Client: Which surface of the target does this binder cover? The target is a DUF5675 domain-containing protein from an uncultured Caudovirales phage, and the binder is a 64-residue minibinder.

Target sequence: MKDVYLFRILMEFNQSLGSLSCCGDKEVNVFKTLELGWHDNQKNISCIPSGAYKCRWTKSPLFSVNAGVDVYTYELLSVPDRGGIRIHSANYYTQLKGCIALGDAHKDINADAELDVIHSGDSVKKFAQLMEYRDFLLHII

Starting binder: QKRDLLFIREIFALFILFKKSVKKNKNSEEVKKQFKKQFKKLAKQNGAENKEVEKLMKAMLKLL

This is the structural model for those sequences.
């Protein structure tokens, strides 16, 4: 099972900026992350606790209903007091309720002085392909 | 500045990861090449392309 590392580089009140790194057989791949700020693991308000989480490619009921087709993302398993925590596409912290957004850079794209993530859809797709849709262990540090 | 802080912390996180990769991988020259590539990408993204940063990169490559 592959090991993936999320370093929470800058934790602010509203959001946490980080990097997600995975070592493939051929190369190291680095993605940028966006999460909510830390607020005592409160549902819909906080990022999740640091630690190690098994991640599995599962169907998202919410995204599947919204899209009208089956939508799969990686889900973090066994998160204390939380369910449905996923690695998915988003650009802004206001779109998150505890999930982890991926991109390929941090950039302020809506002129609010908060750094965002960009190219999130492509990044999530690339990341899932790199993991071969298999289980992996996510270390949040 | 926020950009400088992100750059420094990301570079050290990257170094830790590549240090583990060199220990596990027999092709250390390819790992060092990839580190150099990622380092330069981060420096560009954060407006940190200068002589002192290049010295840091070279020092980190020697420690890998």
């Amino acid at each position: 099972m592959k090991d993936v590392y999320l370093f929470r580089i800058l934790m602010e009140f509203n959001q946490s900026l980080g990097s997600l790194s995975c070592c493939g057989d051929k190369e190291v791949n680095v993605f940028k992350t966006l999460e909510l700020g830390w607020h005592d693991n409160q549902k819909n308000i906080s990022c999740i606790p640091s630690g190690a989480y098994k991640c599995r490619w599962t169907k998202s009921p919410l995204f599947s209903v919204n899209a009208g087709v089956d939508v799969y993302t990686y889900e973090l398993l066994s998160v204390p007091d939380r369910g449905g925590i996923r690695i998915h596409s988003a650009n802004y912290y206001t779109q998150l309720k505890g999930c982890i957004a991926l991109g390929d850079a941090h950039k302020d794209i809506n002129a609010d002085a908060e750094l965002d993530v960009i190219h999130s859809g492509d990044s999530v797709k690339k990341f899932a392909q790199l993991m071969e849709y298999r289980d992996f262990l996510l270390h949040i540090i | 500045q926020k950009r400088d802080l992100l750059f420094i912390r990301e570079i050290f996180a990257l170094f830790i990861l590549f240090k583990k990769s060199v220990k596990k991988n027999k092709n250390s020259e390819e790992v060092k090449k990839q580190f150099k590539k990622q380092f330069k990408k981060l420096a560009k993204q954060n407006g940190a392309e200068n002589k002192e940063v290049e010295k840091l990169m070279k020092a980190m490559l020697k420690l890998l």

Consultant: It covers a face of β-strands and their adjoining loops. Every structure and binding effect we discuss is computed rather than measured.

In the binder's first helix, Leu6, Ala13, Leu17 and Phe18 lie over a largely nonpolar strip that includes target Ile9, Phe7, Tyr5, Cys23 and Val28. Binder Lys2 and Glu10 form salt bridges with target Glu12 and Lys32, respectively. From the second helix, Gln34 and Gln45 hydrogen-bond to the target's backbone. This is our baseline until a better design replaces it.

Client: Does the design with K2R and Q45N bind more tightly or more loosely than the baseline?

Consultant: More loosely, by prediction, so neither mutation is kept. Binder Lys2 rests against target Leu10 and Leu115 beside its salt bridge, while binder Gln45 bonds to the backbone of target Asp104. The mutant cannot be placed reliably. The shorter asparagine may fail to reach, but the two effects cannot be separated.

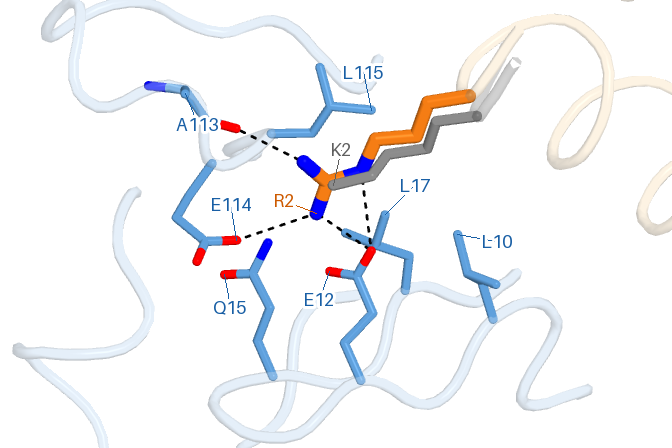
K2R near target Leu10, Glu12 and Leu115, with the old side chain gray, the new one orange and target residues blue. Here and below, any dashes link polar atoms that lie close in one sampled model; some don't hold up in repeat predictions, and the text doesn't count them.

Client: What is your verdict on R3H with E10D?

Consultant: Unfavourable; predicted binding goes down, and the baseline stays. Binder Arg3 normally bonds to the backbone of target His106, and binder Glu10 lies against target Ile9 and Lys32. Both replacements are shorter and might miss those partners, though there is no trustworthy pose to confirm it.

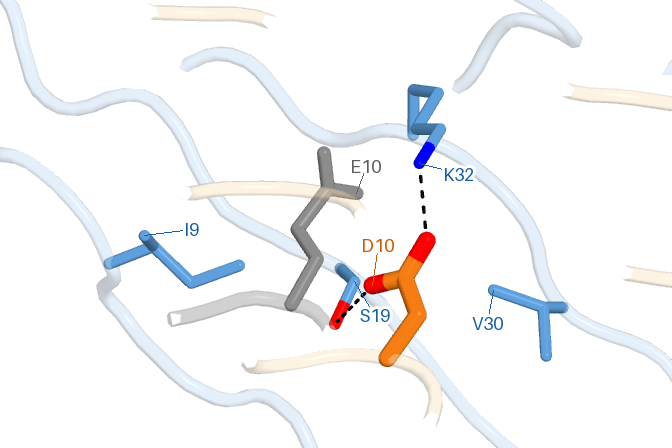
E10D beside target Ile9 and Lys32.

Client: Should S21Q be avoided?

Consultant: No, it boosts predicted binding. Ser21, in the binder's first helix, has no steady partner, whereas glutamine settles against target Cys23. Its extra length probably spans a gap that serine cannot. This single mutation gives us a new baseline.

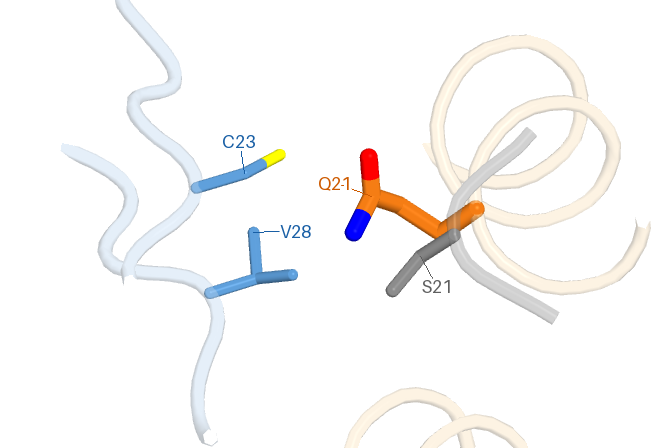
S21Q beside target Cys23 and Val28.

Client: What do you predict for target engagement with K2R and R3Y?

Consultant: Weaker engagement is expected, so both are dropped. In the baseline, binder Lys2 pairs with target Glu12 and Glu114, and binder Arg3 contacts target His106 and Leu115. Neither replacement holds a steady contact, suggesting that the start of the helix loses its grip in this model.

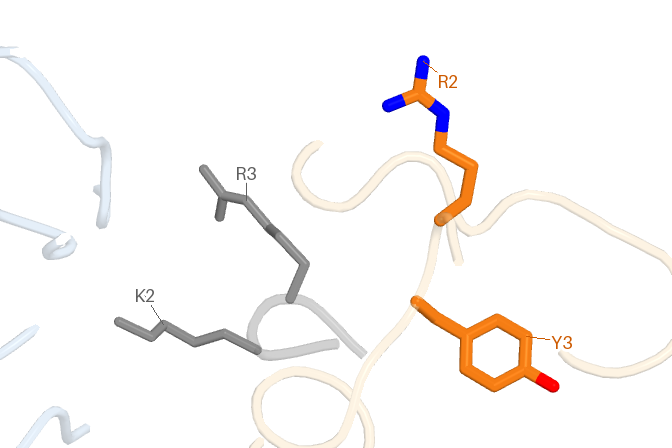
K2R and R3Y, with the old binder laid onto the new pose and no target residue close enough to draw.

Client: Is binding tighter or looser with E30K?

Consultant: Neither; it is predicted to bind about as well. Position 30, in the binder's second helix, only grazes target Lys26 with either side chain, which may be why reversing the charge matters so little. The baseline keeps glutamate.

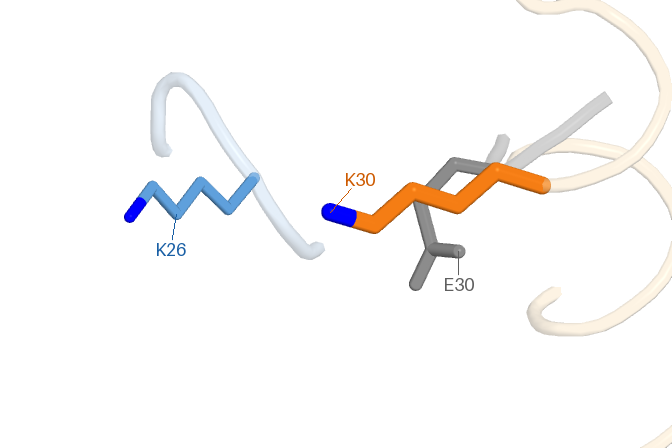
E30K beside target Lys26.

Client: How do you judge R9G with N25D?

Consultant: Neutral; computed binding is flat, and neither is adopted. Binder Arg9 leans on target Ile9 and bonds to its backbone, while glycine hardly reaches it. In the binder's loop, N25D removes a faint contact with target Asp25. Elsewhere, binder Ile16 gains contact with target Phe7 as binder Gln21 leaves target Cys23, so gains and losses may cancel.

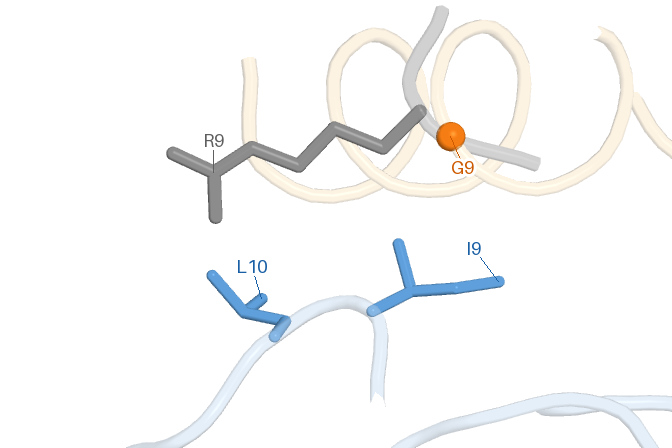
R9G beside target Ile9 and Leu10.

Client: Should I steer clear of F18V with Q21T?

Consultant: No, the pair improves modelled binding and becomes the baseline. The smaller side chains keep the same partners, binder Val18 on target Val28 and binder Thr21 on target Cys23. Binder Leu14 now also meets target Val28 and Val30, and binder Glu30 meets target Lys26, although binder Lys2 loses its bridge to target Glu114. Less bulk may let the helix sit closer, but neither mutation can take sole credit.

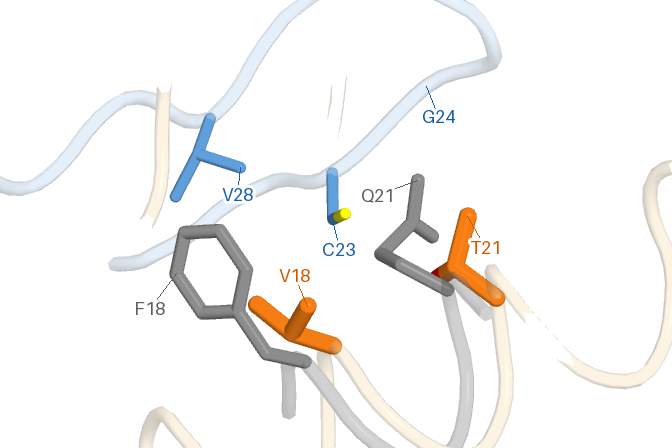
Q21T and F18V beside target Cys23 and Val28.

Client: Predict the consequence of K2E with F35M.

Consultant: Far weaker engagement is expected, so the baseline stands. Binder Lys2 pairs with target Glu12, whereas Phe35, in the binder's second helix, only brushes target Val28. The mutant has no dependable pose. Placing a negative charge beside target Glu12 and Glu114 plausibly causes repulsion, though F35M may contribute.

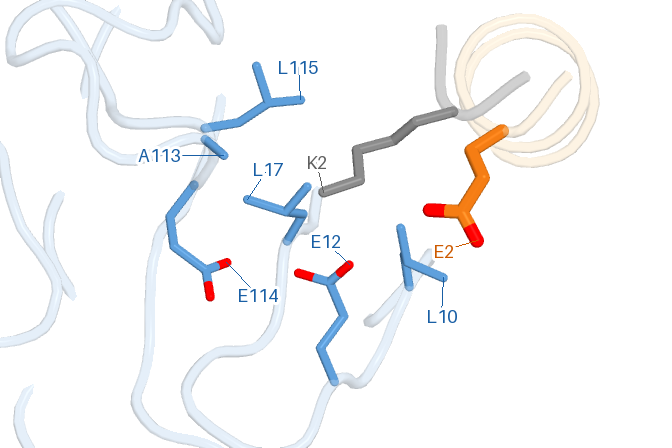
K2E near target Glu12, Glu114 and Leu115.

Client: Do E10W and L17Y together tighten or loosen binding?

Consultant: They loosen it greatly in the prediction, and both are discarded. Binder Glu10 bridges to target Lys32, and binder Leu17 nestles among target Tyr5, Phe7, Ser21 and Cys23. Tryptophan removes the charge and adds bulk, while tyrosine may bury an unpartnered hydroxyl. These are inferences, since the mutant's placement is uncertain.

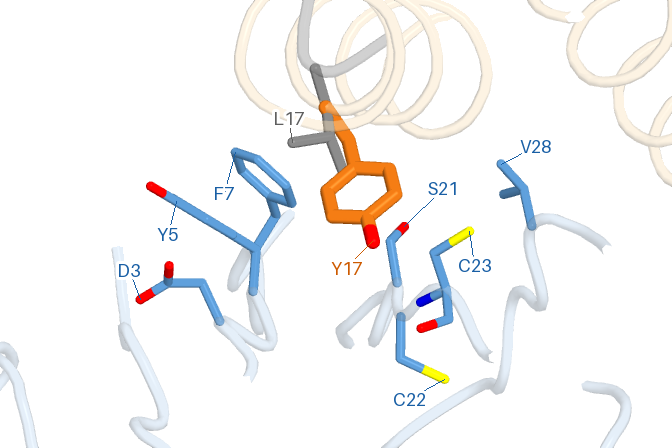
L17Y among target Tyr5, Phe7, Ser21 and Cys23.

Client: What verdict would you give V18P?

Consultant: Strongly unfavourable; predicted binding falls sharply, so valine stays. Binder Val18 sits against target Val28, but the proline design finds no convincing pose. Proline lacks the backbone hydrogen needed for helical bonding, so it probably distorts the helix carrying most of the interface.

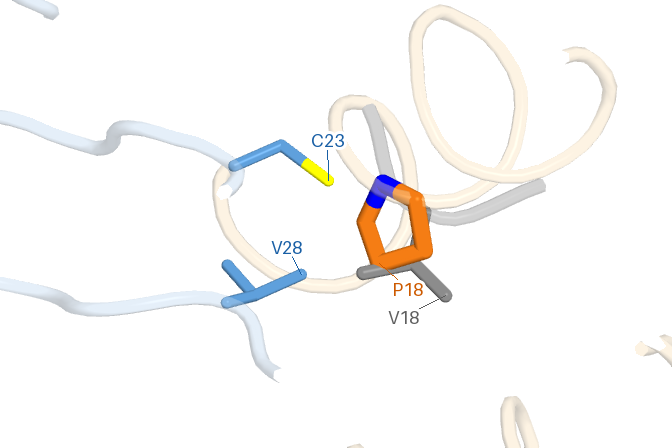
V18P beside target Cys23 and Val28.

Client: Is L5I with L17F something to avoid?

Consultant: No, it raises predicted binding, and both enter the baseline. Binder position 5 only skims target Leu10 either way. Binder Phe17 keeps leucine's partners, target Tyr5, Phe7, Ser21 and Cys23, and adds Cys22 and Val28. The broad nonpolar ring seems to fill this patch better, though it is not changed alone.

Nearby, binder Ile16 and Lys20 gain contact with target Phe7 and Tyr5, respectively, and binder Gln34 bonds to the backbone of target Val28. Binder Leu14 and Val18 lose their packing.

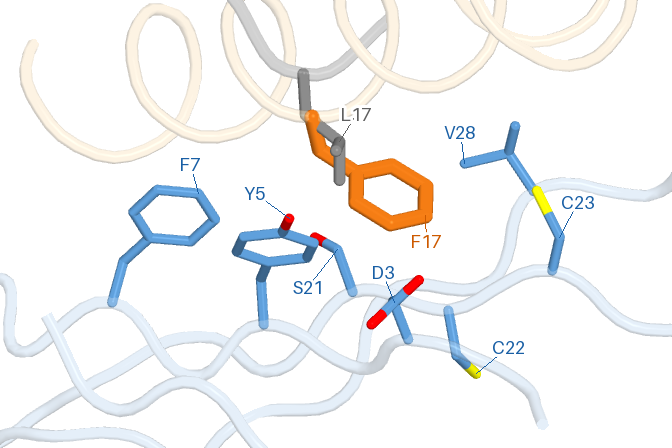
L17F among target Tyr5, Phe7, Cys22, Cys23 and Val28.

Client: What happens to engagement with E10M and F17M?

Consultant: It is predicted to weaken, so neither is retained. Binder Met10 touches target Ile9, Ser19 and Lys32 but cannot form glutamate's salt bridge. Binder Met17 loses the ring's contacts with target Phe7 and Val28. The contacts just gained by binder Ile16, Lys20 and Gln34 also disappear, and new packing by binder Leu14, Val18 and Thr21 apparently fails to compensate.

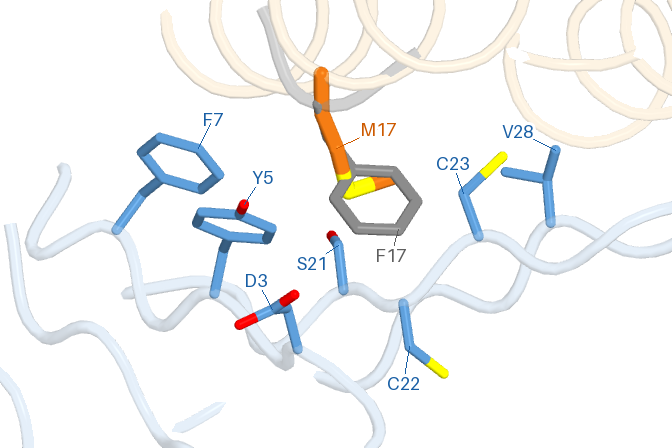
F17M among target Tyr5, Phe7, Cys23 and Val28.

Client: Does the design with R9G and T21Q hold the target more tightly or more loosely?

Consultant: More tightly, as modelled, making it the baseline. Binder Thr21 by now scarcely reaches target Cys23, and glutamine restores that packing. Binder Gly9 gives up arginine's hydrogen bond and most of its contact with target Ile9. Binder Leu6 gains packing against target His106, and binder Glu10 against target Lys32, while binder Phe17 leaves target Phe7 and binder Lys37 loses a bridge to target Glu27. Glutamine's reach fits the S21Q result, but its share here is not isolated.

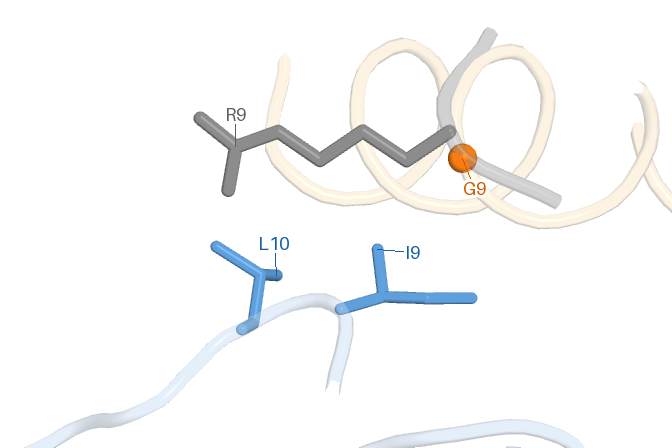
R9G beside target Ile9 and Leu10.

Client: What is the verdict on F17L with Q45D?

Consultant: Unfavourable; computed binding drops, and the baseline holds. Leucine at binder position 17 loses target Val28, and binder Gln34 loses its backbone bond there too. Binder Gln45 hydrogen-bonds to target Lys32 and the backbone of Asp104, whereas aspartate hardly touches either. Both replacements seem too small for their sites.

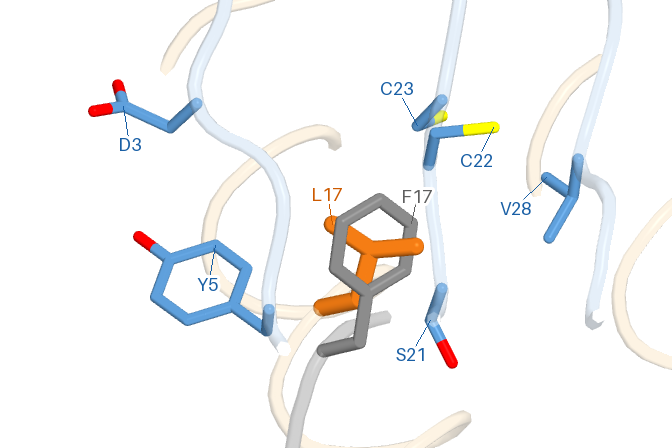
F17L among target Tyr5, Cys23 and Val28.

Client: Should K2R with Q45E be avoided?

Consultant: Not necessarily; the pair is neutral in the prediction, though not carried forward. Binder Arg2 keeps lysine's contacts and adds a bond to the backbone of target Ala113. Binder Glu45 trades glutamine's hydrogen bonds for a salt bridge with target Lys32. Both apparently retain enough reach and suitable polarity.

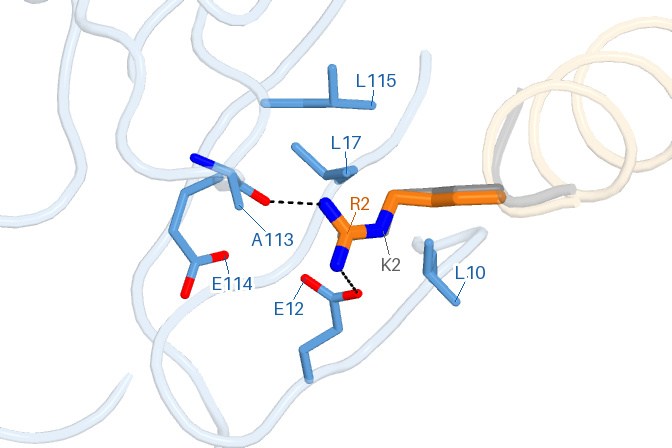
K2R near target Glu12, Ala113 and Leu115.

Client: What do you expect for engagement with K2R and E30K?

Consultant: Essentially no change is predicted, so the baseline remains. Binder Arg2 keeps target Leu10 and Glu12 and adds bonds to Glu114 and the Ala113 backbone, but loses Leu115. Binder Lys30 lies against target Lys26, which glutamate only grazes, although their charges are alike. The added contacts bring no clear benefit.

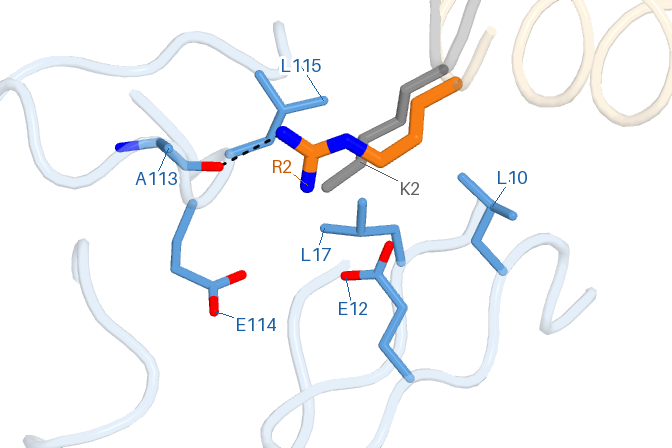
K2R near target Glu12, Ala113 and Glu114.

Client: On this baseline, do K2R and R3Y make binding tighter or looser?

Consultant: Neither; modelled binding is about the same, and they are not kept. Binder Arg2 preserves lysine's contacts and bonds to the backbone of target Ala113. Binder Tyr3 exchanges arginine's bond to target His106 for packing against target Leu115. The same pair lowers predicted binding on the earlier baseline, so perhaps a better-seated helix tolerates more change at its tip.

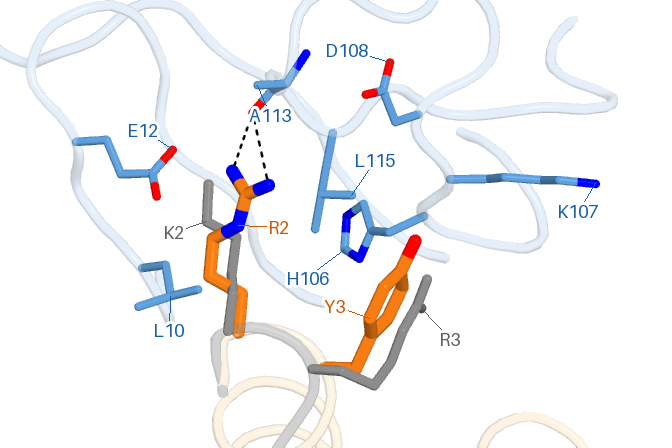
K2R and R3Y near target Glu12, His106, Ala113 and Leu115.

Client: Which design is best overall?

Consultant: The one produced by R9G with T21Q. Relative to the start it carries L5I, R9G, L17F, F18V and S21Q. Its predicted binding is far better, and its interface is modelled with confidence.

Its sequence: QKRDILFIGEIFALFIFVKKQVKKNKNSEEVKKQFKKQFKKLAKQNGAENKEVEKLMKAMLKLL

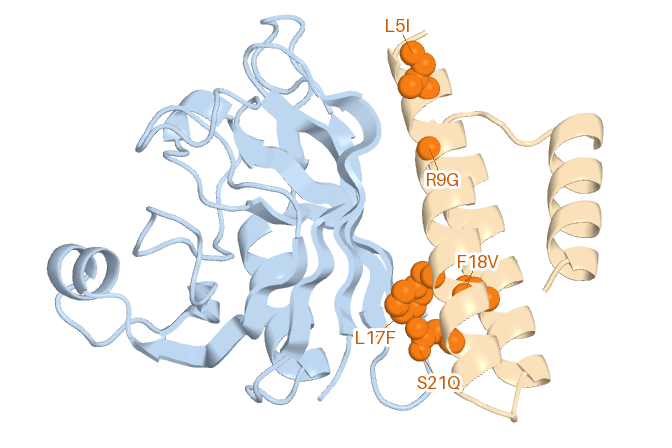
The whole final complex, with the target pale blue, the binder pale orange and side chains that differ from the start as orange spheres.

Client: So what does this target want from a binder?

Consultant: The predictions favour an unbroken helix laying nonpolar side chains across the strands. Binder Leu6 covers target Ile9, Leu17 and His106, and binder Ala13 and Ile16 cover target Phe7. Phenylalanine is favoured at binder position 17, spanning target Tyr5, Ser21, Cys22, Cys23 and Val28, with glutamine at binder position 21 reaching target Cys23.

Around that core, they favour complementary charges: lysine or arginine at binder position 2 for target Glu12, binder Glu10 for target Lys32, and binder Lys24 for target Asp3. In the second helix, binder Gln34 and Gln38 bond to the backbone of target Val28, while position 45 suits glutamine or glutamate, long enough to reach target Lys32.

They disfavour proline at binder position 18. With less certainty, because those mutations come in pairs, they also argue against a negative charge at position 2, replacing Glu10, shortening position 45, and choosing leucine, methionine or tyrosine over phenylalanine at position 17.